# Side-chain swaps in a minibinder against a Jannaschia phage protein

The target is a putative phiE125 gp8 family phage protein from Jannaschia: MVLRVLETEALADAALPVAQLATHMRLAEGYALVPGQEDRLRLRLRAAIATIERRLGLILIAREVVLTGPGGAARIAVPVGPNAVLVSVEQELGGVTSAITGGVLRLEDTLGPVLELPKAPPETAQLRVILQAGFANWDAVPAELAQAVLAWGEALDLGEDAPKAAERLIAPWRAARIGARV

The starting binder has 72 residues and two helices: DDDDDDSEELREEYRALVAVFRSAKEQLKRLAAEEVDSEEAAEQNAEQIEATLAKMRELLKQMRDVQRKLQQ

Predicted complex (target, then binder):
């Protein structure tokens, strides 16, 4: 059984690499004093990050991810990385929501994370699994992905197509992403 | 293959870390929604946001460490 992503938390403004994008774009010192400029850069970064995350099936900057799926298995593939940590597991059964305790998230390098529960939940239960996933902060994002985000953010700001260089930077990550089991 | 009381202590530690992390996340949401009307208030708000983010990163690191121990 495989969980599917129901929602991903919006990035906080403070987590966005605005100064790094400004430097990448060669904006003058004092760029933040221009009315609306920081907000514009944030919008570009949110779009670039979301696009790359969708293309890779990864969370670039650590935040909450909510997953859902049916019960019936005690070992459940989790299609979310990197660095996933389990926050909670709940089940809804017969209109009653209850916590499932004792779950452990196993981080297997080649197969992706697996949620192990002490017992298989009933097949008729609906599970709700909350994780935190992503690199710790911008500085922890692998250099090629960070560069791709900045290049994409710049292209978006200029009204240009996705840069071929950014697509090349992320391609090996897409190829290496052997995500959830079929 | 280790189970018993050590595993229960790790699970309790993990639950405590999650609770503190959730509290820090709520603080971040309050700080992010706060309107500031002065340069001094904006500086204090930014400092608090940065400190809260740093605390959250440290908590996540600790949660990953405990999670790793639990799967052994």
């Amino acid at each position: 059984m495989v969980l599917r992503v129901l929602e991903t938390e919006a990035l906080a403004d403070a987590a966005l690499p605005v100064a790094q994008l400004a430097t990448h774009m060669r904006l003058a010192e004092g760029y933040a004093l221009v009315p609306g400029q920081e907000d514009r850069l944030r919008l570009r970064l949110r779009a670039a990050i979301a696009t790359i995350e969708r293309r890779l099936g990864l969370i670039l900057i650590a935040r909450e991810v909510v997953l859902t799926g049916p019960g019936g298995a005690a070992r459940i593939a989790v299609p979310v990385g990197p660095n996933a940590v389990l926050v909670s597991v709940e089940q809804e059964l017969g209109g009653v929501t209850s916590a499932i305790t004792g779950g452990v998230l196993r981080l297997e390098d080649t197969l992706g994370p697996v949620l192990e529960l002490p017992k298989a939940p009933p097949e008729t239960a609906q599970l709700r699994v909350i994780l935190q996933a992503g690199f710790a902060n911008w500085d922890a994002v692998p250099a090629e992905l960070a560069q791709a985000v900045l290049a994409w953010g710049e292209a978006l700001d200029l009204g240009e197509d996705a840069p071929k260089a950014a697509e090349r930077l992320i391609a090996p990550w897409r190829a290496a992403r052997i995500g959830a089991r079929v | 293959d280790d189970d018993d009381d050590d595993s229960e202590e790790l699970r309790e530690e993990y639950r405590a870390l999650v609770a503190v992390f959730r509290s820090a996340k709520e603080q971040l949401k309050r700080l992010a929604a706060e309107e500031v009307d002065s340069e001094e208030a904006a500086e204090q708000n930014a400092e608090q946001i940065e400190a809260t983010l740093a605390k959250m990163r440290e908590l996540l690191k600790q949660m990953r460490d405990v999670q790793r121990k639990l799967q052994q």

The target's site includes strand residues Glu64, Val85 to Val87, Val104 to Arg106 and Gln132. Loops add Glu9, Ala12, Asn83, Ala84, Gly102, Ala136 and Asn137, and a helix adds Asp13 to Ala15. All structures and binding changes here are computed predictions, not experimental observations. Each candidate is built from, and compared with, the best binder so far, called the working design.

## The Leu86 backbone and the edges of the site

The first candidate is p.Tyr14Met + p.Lys25Arg, both in helix 1. Binder Tyr14 rests against target Leu86 and hydrogen-bonds to its backbone, while Lys25 forms salt bridges with target Glu9 and Glu64. With these swaps, the binder is predicted to hold the target far less firmly. No reliable bound arrangement emerges. Methionine lacks tyrosine's hydroxyl, a plausible cost, but arginine's different shape could also matter.

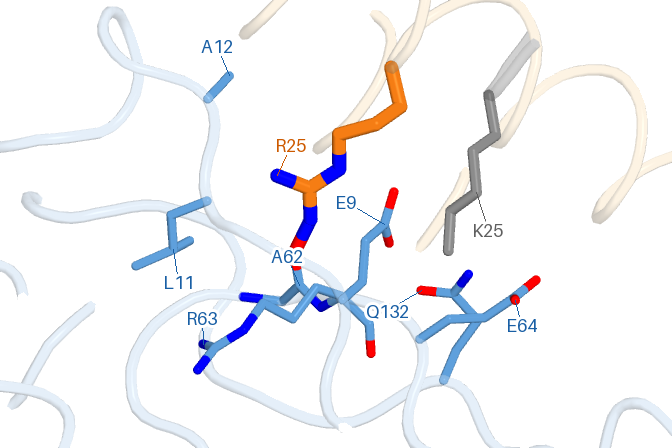
The p.Lys25Arg swap near target Glu9, Glu64 and Gln132, with the old side chain gray, the new one orange and target residues blue. Each close-up shows one of several predicted models, with close polar atoms joined by dashes; the discussion ignores those that don't recur across predictions.

Next is p.Arg57Gln + p.Gln67Arg, in helix 2. Binder Arg57 lies against target Ala136 and Asn137. Gln67 hydrogen-bonds to the backbone of target Ala84 and Leu86 and touches Val85 and Leu105. On this prediction, the pair would make binding much weaker. The binder's placement becomes uncertain. Glutamine's amide both donates and accepts hydrogen bonds, so it may suit this backbone in a way that arginine's donor-only side chain cannot.

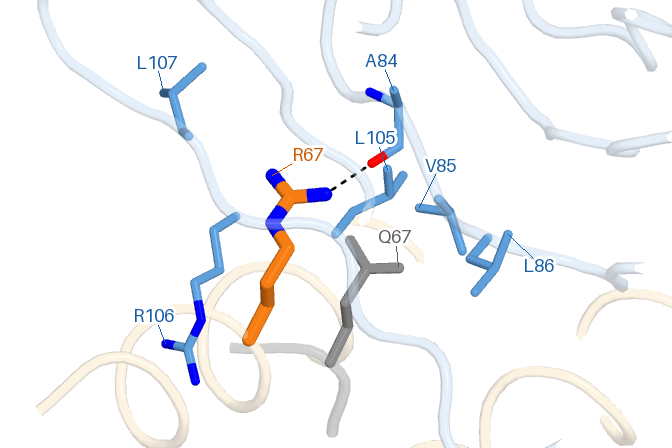
The p.Gln67Arg swap beside target Ala84 to Leu86 and Leu105 to Leu107.

In p.Leu28Ile + p.Ile49Gln, binder Leu28 (helix 1) starts with no lasting target contact, and Ile49 (helix 2) only grazes target Ala14. When it comes to this pair, predicted binding stays about where it was. Neither new residue keeps a contact, suggesting that both positions are peripheral. The starting binder remains the working design.

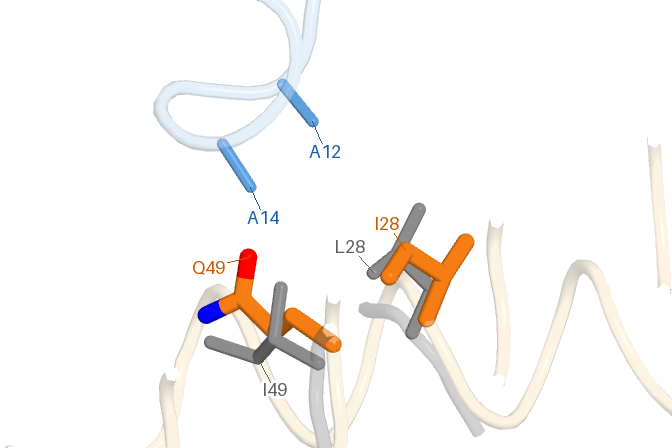
The p.Leu28Ile and p.Ile49Gln swaps with target Ala12 and Ala14.

## The surface around Val85 and Gln132

Candidate p.Met56Phe + p.Arg64Leu alters helix 2, where Met56 has no regular target partner and Arg64 leans on target Asn83 and Val85. As for the result, modelled binding hardly changes. Binder Phe56 reaches target Gln132 and Leu64 keeps arginine's partners, but Leu70 leaves target Val104. Gains and losses may cancel, and the pair is set aside.

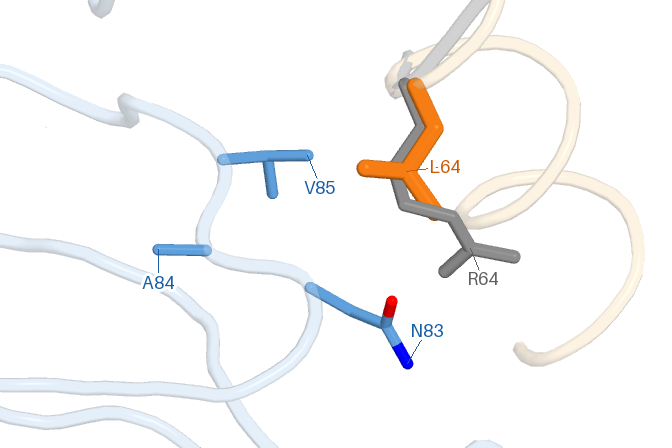
The p.Arg64Leu swap against target Asn83, Ala84 and Val85.

Candidate p.Arg22Ile + p.Arg64Leu replaces that same Arg64 along with helix 1's Arg22, which hydrogen-bonds to target Ser88. In the presence of these swaps, predicted binding appears enhanced. Binder Ile22 has no stable contact here, Leu64 sits against target Asn83 and Val85, and Leu70 again leaves target Val104. Leucine plausibly suits the nonpolar valine, but the previous candidate had it too, so the contacts don't fully explain the gain. Both swaps enter the working design.

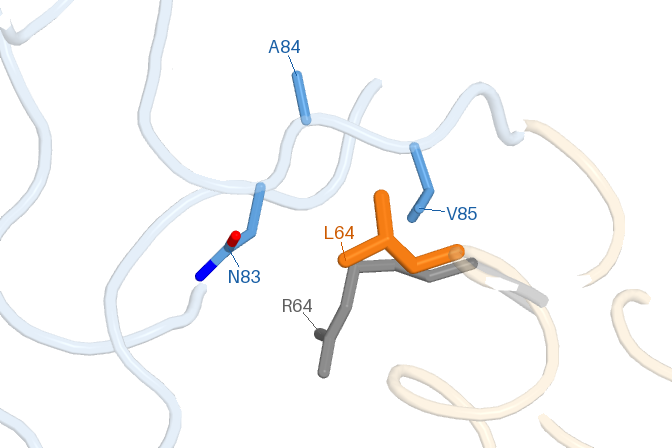
The p.Arg64Leu swap with target Asn83 to Val85.

Next comes p.Leu60Ala + p.Leu64Phe. In helix 2, Leu60 contacts target Gln132, and Leu64 contacts target Asn83 and Val85. With this pair, the binder is expected to grip much less firmly. Ala60 only brushes target Val85 and Gln132, while Phe64 keeps leucine's partners and adds target Leu107. Alanine may leave a gap, or the ring may fit awkwardly despite its extra reach.

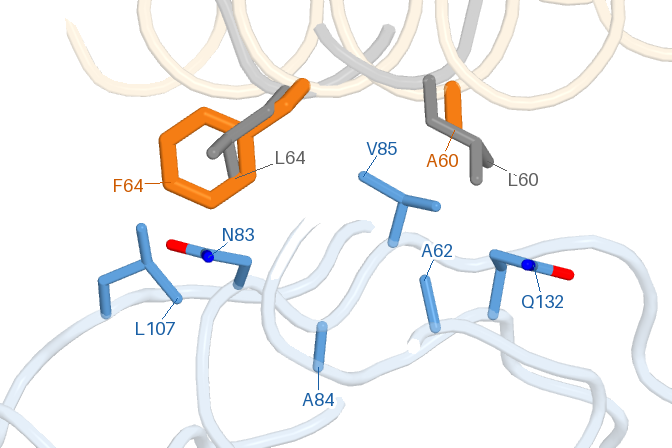
The p.Leu60Ala and p.Leu64Phe swaps among target Asn83, Val85, Leu107 and Gln132.

## From the Ala14 rim to the strands

In p.Gln44Asp + p.Leu53Arg, both on helix 2, Gln44 has no persistent target contact and Leu53 skims target Ala14. On this prediction, binding would be essentially no different. Arg53 just reaches target Ala12, so both new charges probably stay largely in solvent. Neither swap is kept.

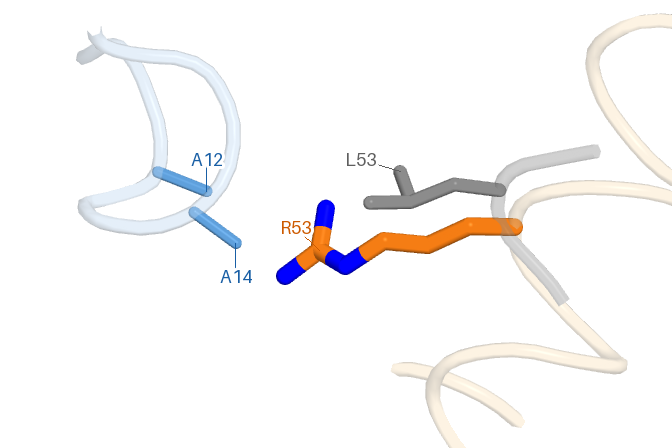
The p.Leu53Arg swap near target Ala12 and Ala14.

Candidate p.Tyr14Arg + p.Ile49Pro replaces the tyrosine bonded to target Leu86 and the isoleucine grazing target Ala14. Now, with these two, computed binding gets far worse. There is no dependable complex to inspect. Losing tyrosine's ring and hydroxyl could be responsible, as could a proline disrupting helix 2.

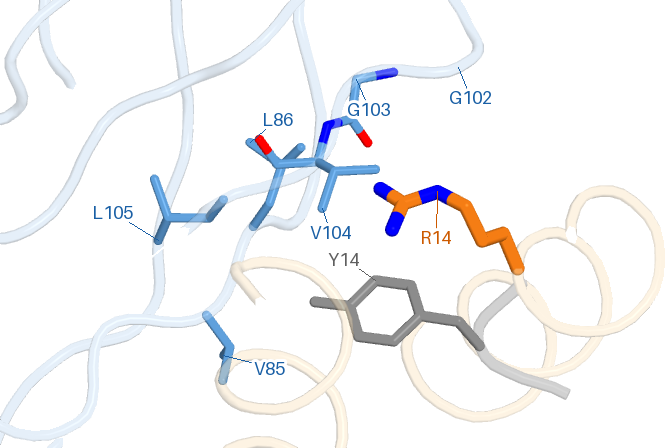
The p.Tyr14Arg swap, overlaid on the earlier design's pose, near target Leu86, Gly102 and Val104.

Let's talk about p.Asp5Glu + p.Leu60Val. Binder Asp5, early in helix 1, has no sustained target contact, while Leu60 meets target Gln132. The pair is predicted to help binding. Glu5 remains unengaged, and Val60 now sits against target Val85. That compact hydrophobic contact is the likelier explanation, although neither swap is tested alone. Both join the working design.

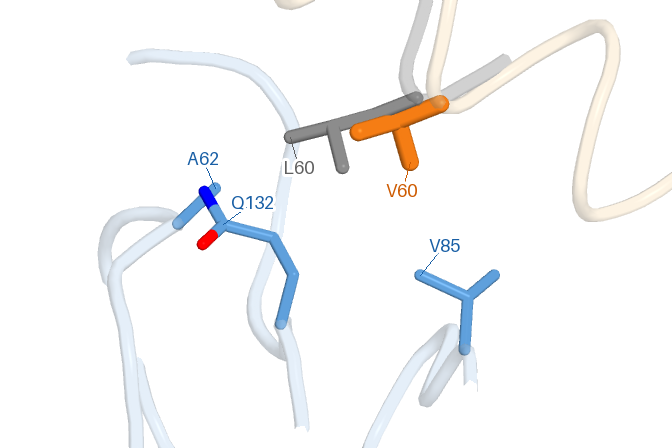
The p.Leu60Val swap with target Ala62, Val85 and Gln132.

Candidate p.Val18Ile + p.Val60Tyr enlarges two binder valines: Val18 in helix 1, on target Val87, and Val60, on target Val85. In their presence, modelled binding appears greatly diminished. Ile18 keeps its partner. Tyr60 touches target Ala62, Val85, Gln132 and Ala133 and hydrogen-bonds to the backbone of Asn83 and Gly134, while binder Arg68 gains a bond to target Asn83.

However, binder Tyr14 loses its packing against target Leu86, Arg57 leaves target Ala136, and Gln71 loses its bond to target Leu107. The bulky ring may gain local contacts by disturbing the wider fit.

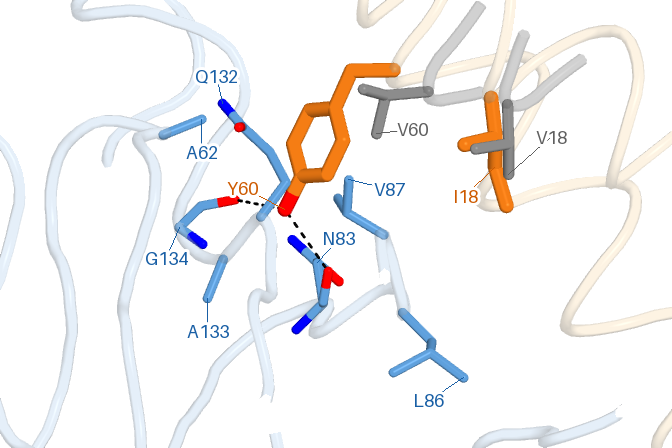
The p.Val18Ile and p.Val60Tyr swaps with target Asn83, Val87 and Gln132 to Gly134.

## Along helix 2, between target Asn137 and Arg106

Candidate p.Tyr14Trp + p.Arg57Glu + p.Gln67Leu changes both residues bonded to the target's Leu86 backbone, plus the arginine on target Ala136 and Asn137. With all three, the binder is predicted to hold less firmly. It docks differently: Trp14 meets target Val182, Glu57 meets target Ile178, and Leu67 finds no lasting partner. Losing those backbone bonds may release the original alignment.

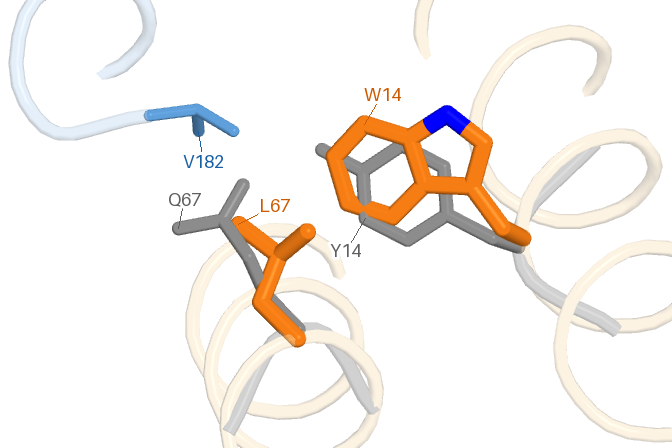
The p.Tyr14Trp and p.Gln67Leu swaps with target Val182, the old binder overlaid on the new pose.

In p.Gln67Phe + p.Leu70Thr, the outgoing glutamine bonds to target Ala84 and Leu86, and Leu70 is by now back against target Val104. On this prediction, the swaps would make binding far weaker. No convincing placement results. Phenylalanine cannot reproduce the amide's hydrogen bonds, and threonine offers less nonpolar surface, so either could contribute.

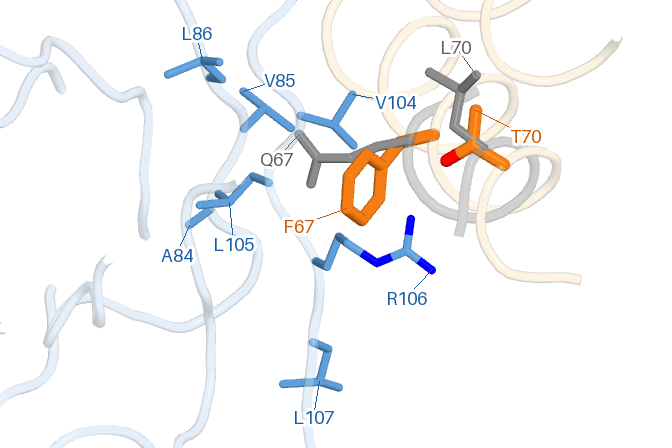
The p.Gln67Phe and p.Leu70Thr swaps, overlaid on the earlier design's pose, near target Ala84, Leu86 and Val104.

Next is p.Glu50Gln + p.Met63Val + p.Gln71Pro. Binder Glu50 brushes target Ala14, Met63 rests on target Val85, and Gln71 contacts target Arg106 and Leu107, bonding to the latter's backbone. When it comes to this trio, predicted binding gets much worse. Gln50 has no regular partner, Val63 still meets target Val85, and Pro71's backbone bonds to target Arg106.

Binder Arg11 gains a salt bridge to target Glu116 and Tyr14 reaches target Val104, but binder Val18, Arg57 and Leu64 lose target Val87, Asn137 and Val85, respectively. Proline and valine both suit helices poorly, which may shift the interface.

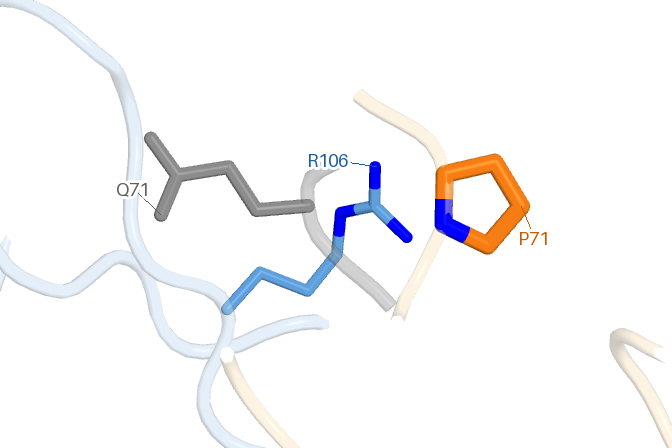
The p.Gln71Pro swap beside target Arg106, the old binder overlaid on the new pose.

Let's turn to p.Glu50Val + p.Val60Arg + p.Leu64Asn. Binder Glu50 lightly touches target Ala14, Val60 and Leu64 share target Val85, and Leu64 also meets target Asn83. The combination is expected to hurt binding badly. No trustworthy arrangement is found, perhaps because a long charged residue and a short polar one spoil the cover over target Val85.

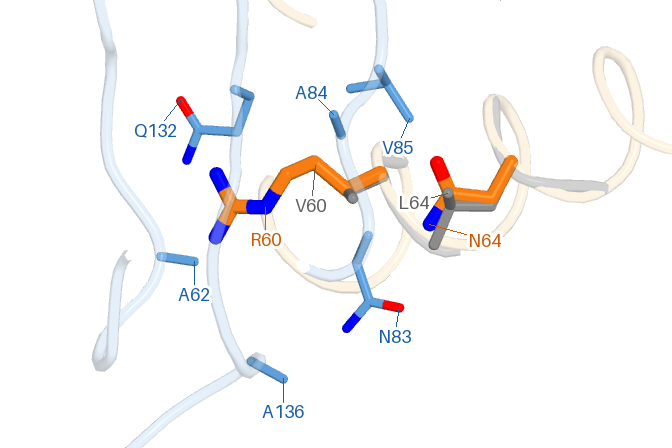
The p.Val60Arg and p.Leu64Asn swaps, overlaid on the earlier design's pose, near target Asn83, Val85 and Gln132.

In p.Ala32Glu + p.Arg57Glu + p.Gln71Ala, helix 1's Ala32 starts without a consistent partner, Arg57 lies on target Ala136 and Asn137, and Gln71 engages target Arg106 and Leu107. In the presence of these swaps, computed binding appears enhanced. Glu32 grazes target Ala12 and Asp13. Glu57 touches target Ala136 and hydrogen-bonds to Asn137. Ala71 rests against target Arg106 and bonds to it through its own backbone, while binder Leu53 settles onto target Ala14.

Glutamate accepting a hydrogen bond from asparagine may help, but p.Arg57Glu also occurs in the candidate that docks differently, and its own effect is never isolated. All three swaps are kept.

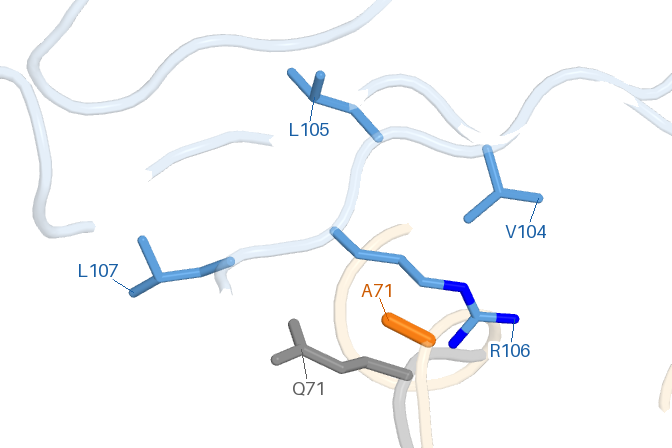
The p.Gln71Ala swap alongside target Val104 to Leu107.

## The whole interface

The best design carries p.Asp5Glu + p.Arg22Ile + p.Ala32Glu + p.Arg57Glu + p.Leu60Val + p.Arg64Leu + p.Gln71Ala and is predicted to bind far better than the start, with a confidently modelled interface: DDDDEDSEELREEYRALVAVFISAKEQLKRLEAEEVDSEEAAEQNAEQIEATLAKMEELVKQMLDVQRKLAQ

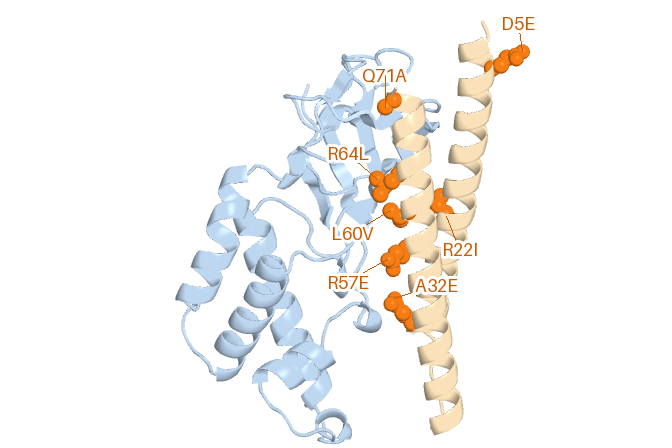
The final complex, with the target pale blue, the binder pale orange and side chains that differ from the start as orange spheres.

The predictions favor a binder that hydrogen-bonds to the target's backbone: Tyr14 to target Leu86, Gln67 to target Ala84 and Leu86, and the unvaried Arg11 to target Gly102. Around these, they favor moderately sized nonpolar side chains, with Val60, Met63 and Leu64 over target Val85, Val18 and now Ile22 on target Val87, and Leu70 on target Val104. Further out, binder Phe21 covers target Gln132, Lys25 pairs with target Glu9, Glu57 bonds to target Asn137, and a small Ala71 suffices beside target Arg106.

They argue against replacing binder Tyr14 or Gln67, putting a tiny, bulky or charged residue at position 60, or introducing proline into helix 2, though each warning comes from combined swaps. Extra contacts at one position are a poor guide when established ones disappear elsewhere.